# A nanobody against a Serratia DUF3850 protein

The target is a DUF3850 domain-containing protein from Serratia.

Target sequence: MVKKHHLKIHPEHLAAVNCGAKRAEFRINDRDFAVGDLLSLNGYTKFGHLEGFTGEHIWVRITHITDLAEWAPGYVMLSIERGPFKC

Starting nanobody, numbered sequentially along the chain: EVQLVESGGGLVQAGGSLRLSCAASGRTFSIAMMGWFRQAPGKERTFVARIIWRKGTTYYADSVKGRFTISRDNAKNTVYLQMNSLKPEDTAIYYCAAAESGSYPGDYDYWGQGTQVTVSS

This is the structural model for those sequences.
């Protein structure tokens, strides 16, 4: 079964994913990410006068996973694609 | 909400050892990663070590590799920093920090109050 992962993302990075400029996610490997899984990238501001969810989100699919153990242990790089999904 | 409380700081001679503890309480099952930072007088707070809670994967700043060990006790929701071969340069306030599952990298959601470590020559 394809897993769905809900992740926070800063608004500027969400905008980059939405416009196609950002096609990878650098993430804590704290769960069982797998190729084919879906990520809900939920806009979240940590700075400024409002901390919280912006109400914006985008769904992406993991297309490849790069282990970063030698450079950033505990993190992975997730290659992603926006919907509609074509596999 | 998660609260973090550090303990174990103090004064120690160079070459000595200390063990810092950080007890997490509250909604602790949402924690994905915990770590230690330190801030020397007049300096920016810098990364020391981190541990991925569920997988146990560790990472250390170059300045502490081989001397410091981060570990965890799942039953007590506590992380430890074993500091060996201490140097005067290790003198700082040590902060415990935690990131929730799904948080963006570099974002730590909870911070402790800090514990002073002083290493005399």
């Amino acid at each position: 079964m394809v897993k769905k992962h809900h992740l926070k993302i800063h608004p500027e990075h969400l905008a980059a994913v939405n416009c196609g400029a950002k096609r990878a996610e650098f993430r804590i490997n704290d769960r069982d990410f797998a190729v084919g899984d879906l990520l809900s990238l939920n806009g979240y501001t940590k700075f400024g006068h409002l901390e919280g969810f912006t109400g914006e989100h985008i769904w992406v699919r993991i297309t490849h996973i790069t282990d970063l153990a030698e450079w950033a242990p505990g993190y992975v790089m997730l290659s992603i694609e926006r919907g509609p999904f074509k596999c | 909400e998660v609260q973090l409380v550090e303990s174990g700081g103090g004064l120690v001679q160079a070459g000595g050892s200390l063990r810092l503890s950080c007890a997490a309480s509250g909604r602790t099952f949402s924690i994905a990663m915990m770590g230690w930072f330190r801030q020397a007088p007049g300096k920016e707070r810098t990364f020391v070590a981190r541990i991925i809670w569920r997988k146990g994967t560790t990472y250390y700043a170059d300045s502490v590799k081989g001397r410091f060990t981060i570990s965890r006790d799942n039953a007590k929701n506590t992380v430890y920093l074993q500091m060996n071969s201490l140097k005067p340069e290790d003198t700082a306030i040590y902060y415990c920090a935690a990131a929730e599952s799904g948080s963006y990298p570099g974002d730590y959601d909870y911070w402790g109050q800090g514990t002073q470590v002083t290493v005399s020559s």

All structures and binding changes here are computed predictions, not measurements.

## The CDR2 loop

The first variant changes the binder's K to W at position 55, and the predicted call is better. The lysine packs against and hydrogen-bonds to target N29, whereas the tryptophan bonds to that residue's backbone. Elsewhere, binder Y108 gains a backbone hydrogen bond to target K46, and binder D109 a salt bridge to target K8. A rigid ring may help settle the whole interface. This variant becomes the parent, the design on which further mutations are made.

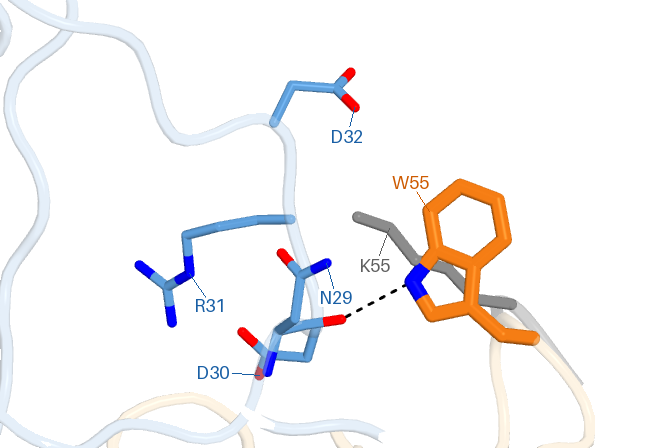
K to W at position 55 beside target N29, D30, R31 and D32, with the old side chain gray, the new one orange and target residues blue. Dashes in these pictures mark polar contacts in a single prediction; the discussion ignores those that don't recur across predictions.

R to K at position 50 is evaluated next, and its predicted effect on binding is favorable. The parent's arginine only grazes target P73 and Y75, but the lysine hydrogen-bonds to Y75. Binder Y59 adds contacts with target A72 and P73, and binder R54 packs against target R31. The slimmer side chain keeps the positive charge and may let the loop sit closer. This variant, carrying W55 and K50, is the new parent.

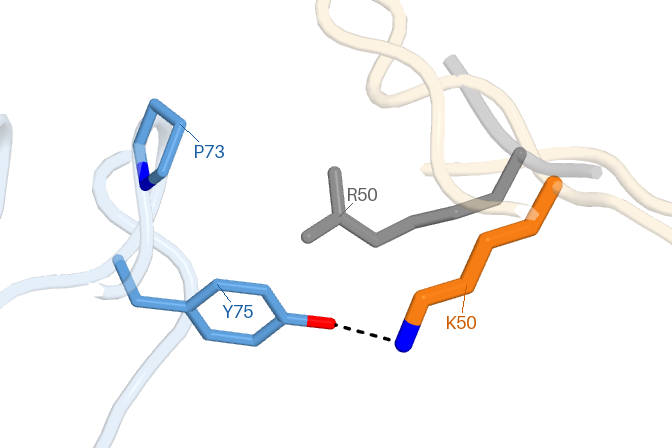
R to K at position 50, with target P73 and Y75.

Introduced into this parent, R to Y at position 54 produces a large predicted loss in binding. The arginine hydrogen-bonds to the backbone of target N29 and R31, packs against D30 and R31, and forms a salt bridge with D32. With tyrosine, no reliable binding arrangement emerges. A neutral ring probably cannot replace a flexible, positive hydrogen-bond donor beside this acidic loop, and R54 stays.

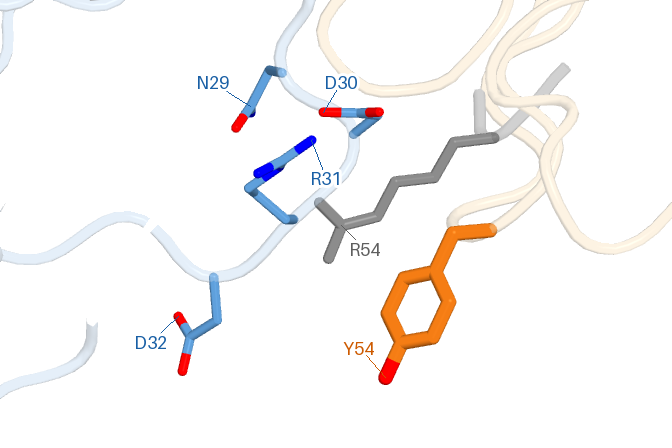
R to Y at position 54, with target N29, D30, R31 and D32.

## CDR3 near target H10 and K46

Relative to the parent, Y to N at position 104 makes the nanobody a poorer predicted binder. The tyrosine lies against target I9, H10, H13 and R27 and hydrogen-bonds to H13. Asparagine still touches I9 and H10 and makes new hydrogen bonds to H10, but loses H13 and R27. Those bonds apparently do not repay the loss of the ring's broad surface, so Y104 is kept.

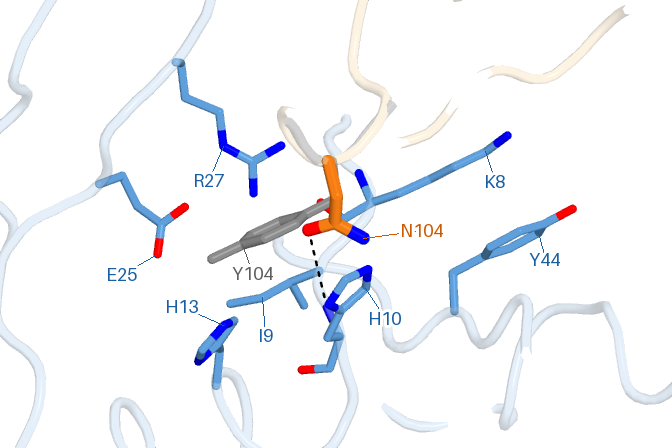
Y to N at position 104, with target K8, I9, H10, H13, E25, R27 and Y44.

Predicted binding strength with D to W at position 109 is far lower than for the parent. The aspartate forms salt bridges with target K8 and K46, although it also lies near the like-charged E51. Tryptophan trades these for packing against target Y44 and K46, and binder E100 takes up a bridge to K8. Pairing with the lysines seems to matter more than escaping E51 or adding bulk. D109 remains.

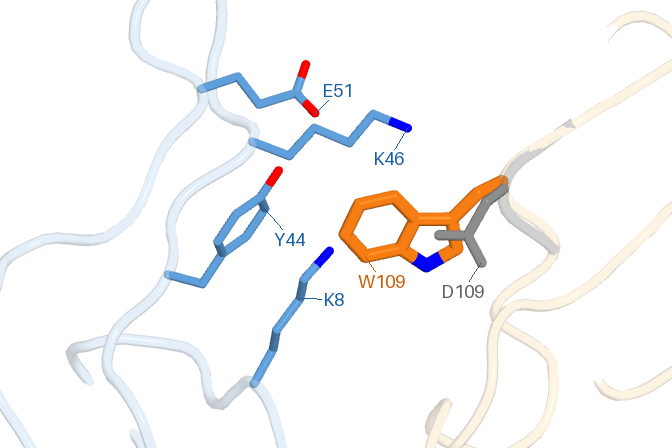
D to W at position 109 near target K8, Y44, K46 and E51, with the old binder laid onto the new pose.

## CDR1 and CDR2 along the target's N29–D30 loop

The variant with A to Y at position 32 is expected to associate with the target less readily than the parent. Both side chains pack against target D30, so the much larger ring finds no new partner. The contacts do not explain the decline, and the alanine is retained.

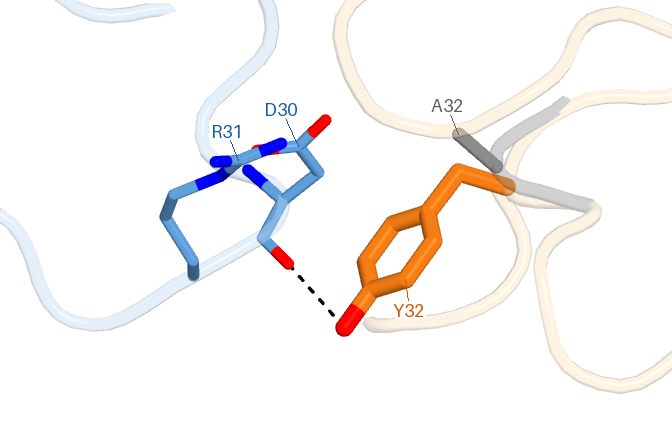
A to Y at position 32, with target D30 and R31.

For W to K at position 55, the predicted call is far worse. The mutation restores the starting residue, now alongside K50. In the parent, the tryptophan bonds to the backbone of target N29 and rests against G74, while the lysine variant has no dependable pose. The benefit of K50 may therefore depend on the ring at position 55, which stays.

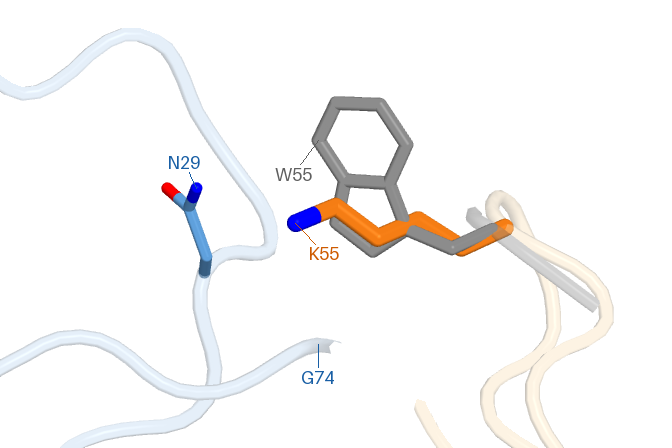
W to K at position 55 near target N29 and G74, with the variant laid onto the earlier design's pose.

## Along the CDR3 loop

When P to N at position 105 is evaluated, the predicted effect is strongly unfavorable. Proline packs against target F26 and R27, whereas asparagine hardly reaches F26. Binder K50 also exchanges its hydrogen bond to target Y75 for one to the backbone of P73. Proline probably supplies both a compact nonpolar surface and a fixed bend in the loop, and it is kept.

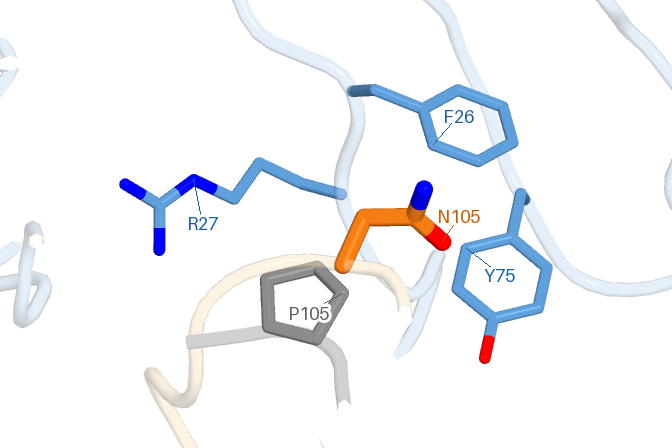
P to N at position 105, with target F26, R27 and Y75.

Placed in the parent, Y to K at position 108 causes a large loss in predicted binding, and no credible pose is found. The tyrosine's hydrogen bond to target K46 uses its backbone, which lysine also has, so that contact does not explain the result. The ring may support the loop's shape, or a positive charge may sit badly near target K8 and K46. Y108 stays.

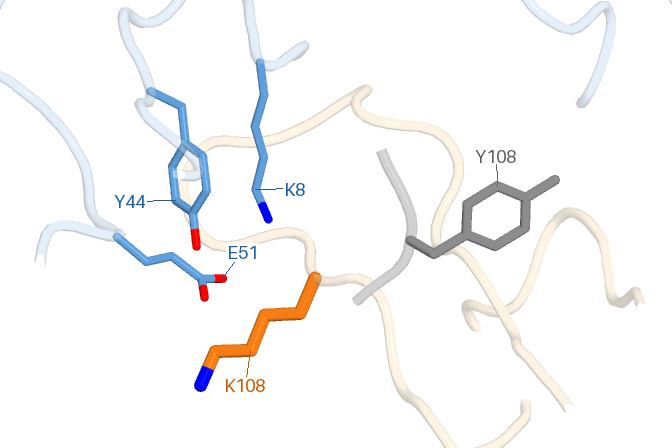
Y to K at position 108 near target K8, Y44 and E51, with the variant laid onto the earlier design's pose.

Compared with the parent, D to E at position 107 gives a much poorer predicted binder. Aspartate hydrogen-bonds to target H10 and packs against H10 and K46, while glutamate only brushes H10. Binder K50 and I52 also lose their contacts with target Y75. Since the charge is unchanged, the extra methylene probably puts the carboxylate out of register. The parent keeps D107.

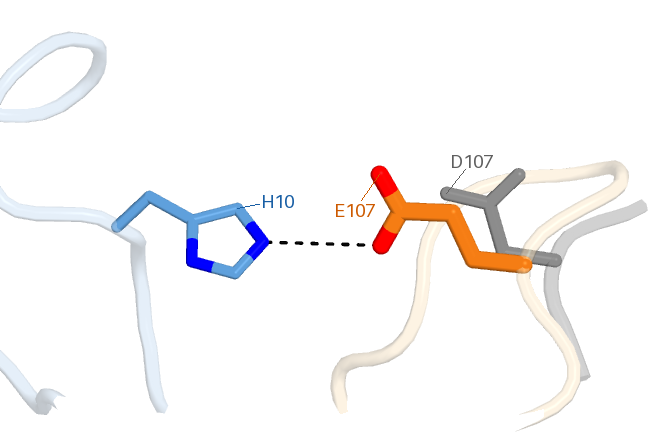
D to E at position 107 beside target H10, with the old binder laid onto the new pose.

With P to Y at position 105, modelled binding strength falls far below the parent's. The tyrosine keeps proline's contact with target F26 and reaches A72 and Y75, but gives up R27. The pose shifts, and binder K50 and I52 lose their hold on Y75. Together with the asparagine variant, this suggests that proline's shape matters more than additional surface, and P105 remains.

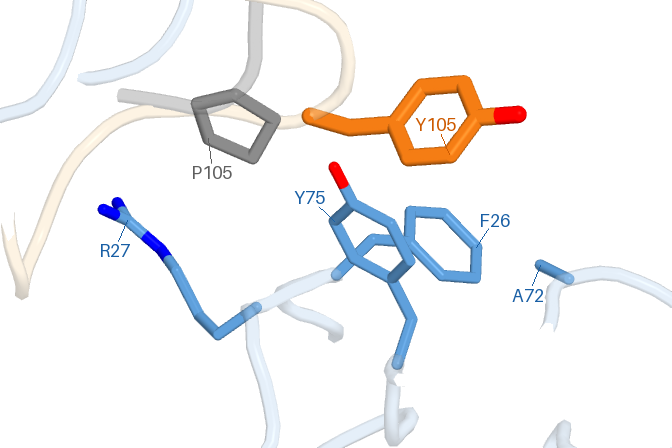
P to Y at position 105, with target F26, R27, A72 and Y75.

The variant with G to M at position 102 is predicted to associate far less readily than the parent. Glycine's backbone hydrogen-bonds to the backbone of target K8 and to R27. Methionine loses these bonds and instead packs against target K8, I9 and H10 in a shifted pose. A side chain here seems to obstruct the close approach of the main chains, so the mutation is dropped.

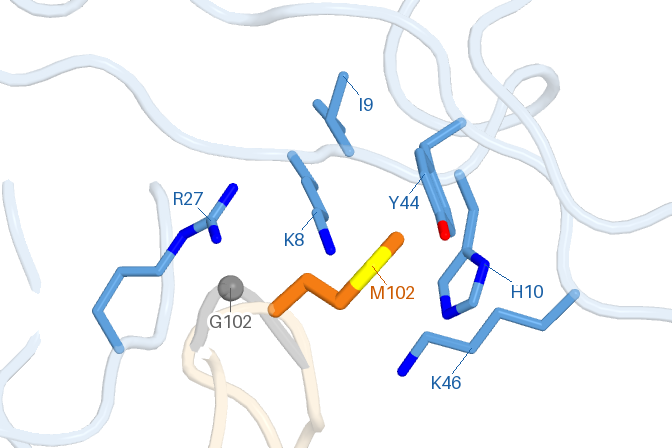
G to M at position 102 near target K8, I9, H10, R27, Y44 and K46, with the old binder laid onto the new pose.

For G to S at position 102, the computed call is worse. Serine preserves glycine's backbone bonds to target K8 and R27, which may be why it costs less than methionine. However, binder A32 loses contact with target D30, and binder R54 with target R31. Even a small side chain appears to disturb how the other loops sit. G102 is retained.

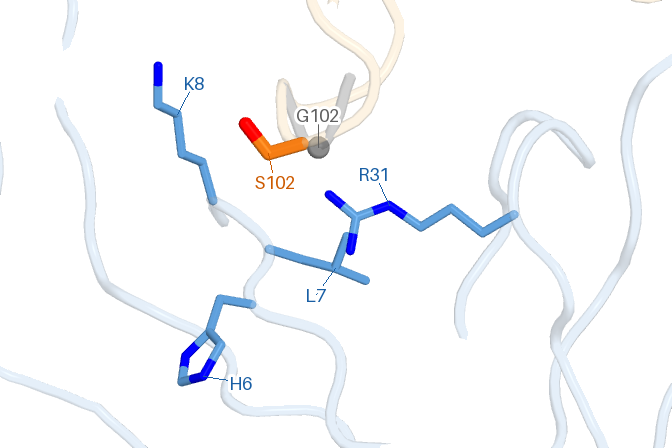
G to S at position 102, with target H6, L7, K8 and R31.

## Across CDR2 and CDR3

W to L at position 55 is assessed for its effect on binding, and the prediction is strongly unfavorable. Leucine cannot make tryptophan's side-chain hydrogen bond and scarcely touches target N29 or G74. The neighboring binder R54 also lets go of target R31. As lysine also fares poorly here, the position seems to need the indole's broad shape and hydrogen-bond donor together. W55 stays.

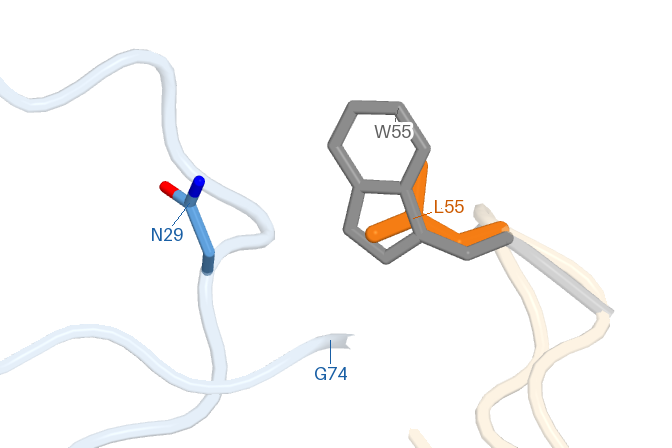
W to L at position 55, with target N29 and G74.

Introducing G to F at position 102 produces a large predicted loss in binding. The ring packs against target K8, I9, H10, Y44 and K46, but glycine's backbone bonds disappear and the pose shifts. Binder K50 and I52 again part from target Y75. As with methionine, new packing seems to come at the expense of the overall fit, and glycine is kept.

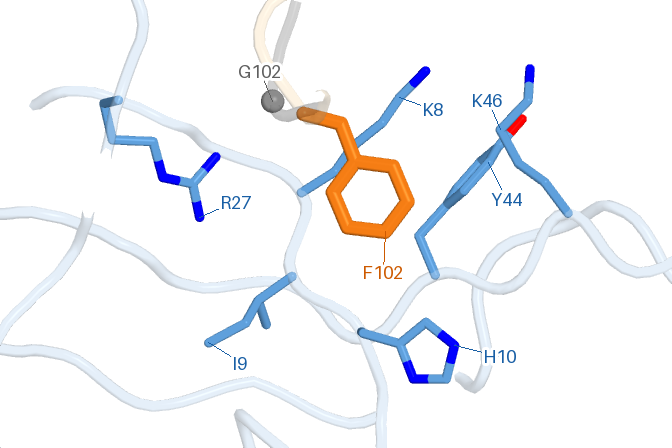
G to F at position 102 near target K8, I9, H10, R27, Y44 and K46, with the old binder laid onto the new pose.

Relative to the parent, T to A at position 57 yields a roughly equivalent predicted binder. Either residue packs against target P73, suggesting that threonine's hydroxyl and extra methyl contribute little. Elsewhere, binder A32 and W55 gain packing against target I28 and N29 respectively, while binder D109 loses its bridge to target K8. With no clear gain, T57 stays.

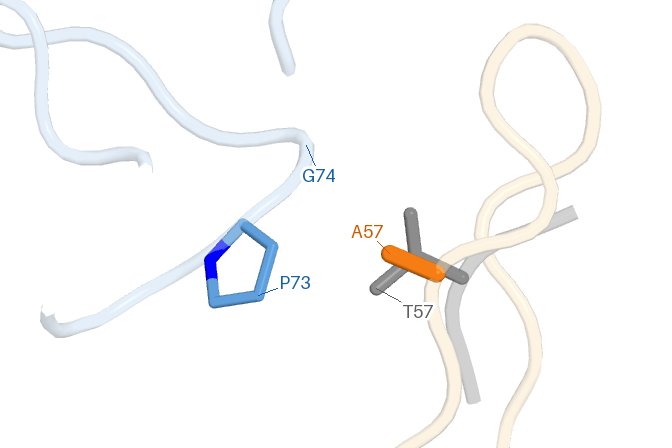
T to A at position 57, with target P73 and G74.

Computed binding strength with D to W at position 107 is much lower than the parent's. Tryptophan still packs against target K46 but loses aspartate's hydrogen bond and packing with H10. Binder A32 and R54 also lose contact with target D30 and R31 respectively. With the glutamate result, this points to a need for a short side chain that can bond to H10. D107 remains.

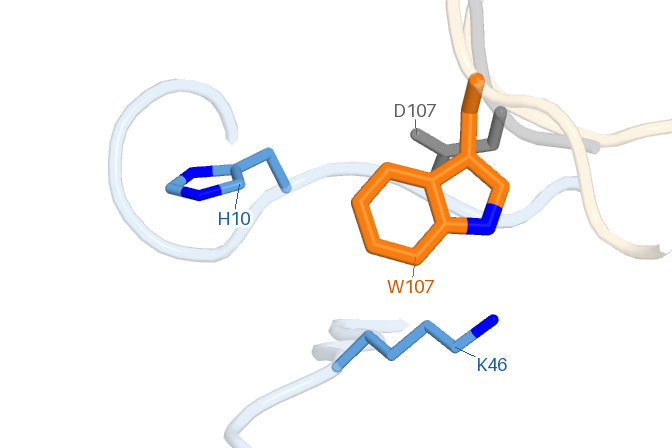
D to W at position 107, with target H10 and K46.

The variant with I to N at position 52 is expected to associate much less readily than the parent. Isoleucine packs against target G74 and Y75, whereas the asparagine variant cannot be placed on the target with confidence. A polar amide is probably a poor substitute at this nonpolar contact, and I52 is kept.

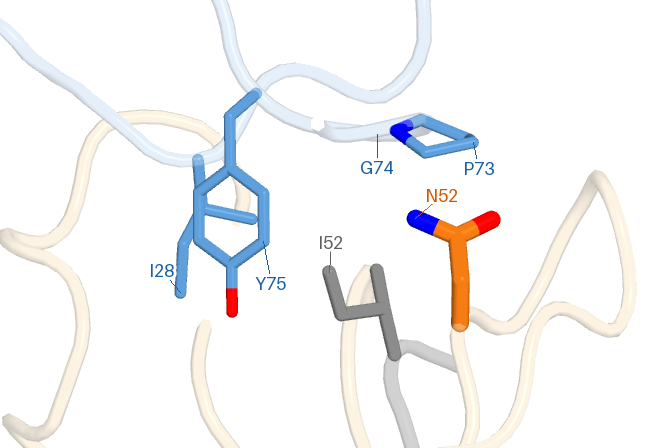
I to N at position 52, with target I28, P73, G74 and Y75.

## The assembled interface

The best design carries K to W at position 55 and R to K at position 50. It is predicted to bind far better than the starting nanobody, although confidence in its modelled interface is only moderate.

Final sequence: EVQLVESGGGLVQAGGSLRLSCAASGRTFSIAMMGWFRQAPGKERTFVAKIIWRWGTTYYADSVKGRFTISRDNAKNTVYLQMNSLKPEDTAIYYCAAAESGSYPGDYDYWGQGTQVTVSS

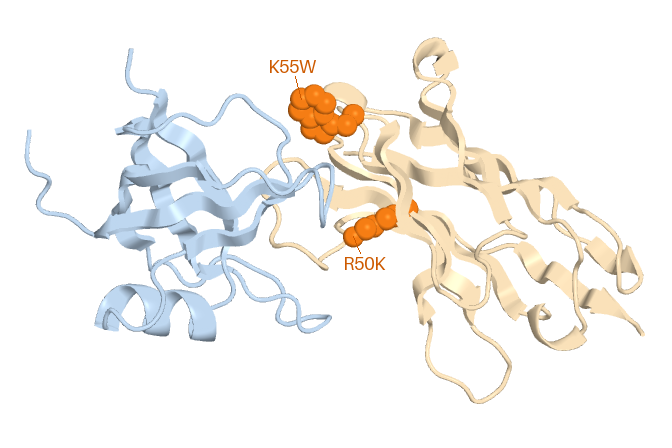
The whole final complex, with the target pale blue, the binder pale orange and the side chains that differ from the start as orange spheres.

In CDR2, the predictions favor lysine at binder position 50 to hydrogen-bond with target Y75, and a nonpolar residue such as isoleucine at 52 against G74 and Y75. They favor arginine at 54 for the target's N29–D32 loop, and tryptophan at 55 to span N29 and G74. Position 57 accepts threonine or alanine, and in CDR1 alanine is preferred to tyrosine at 32.

In CDR3, they favor glycine at binder position 102 for backbone pairing with target K8, tyrosine at 104 across I9, H10, H13 and R27, and proline at 105 against F26 and R27. Aspartate suits both 107, facing target H10, and 109, facing K8 and K46, with tyrosine preferred to lysine between them.

The changes to avoid are adding a side chain at binder position 102, replacing the proline at 105, lengthening the acid at 107, and exchanging the charged residues at 54, 107 or 109 for aromatic rings. In these models, new packing does not make up for lost backbone bonds or charge pairs.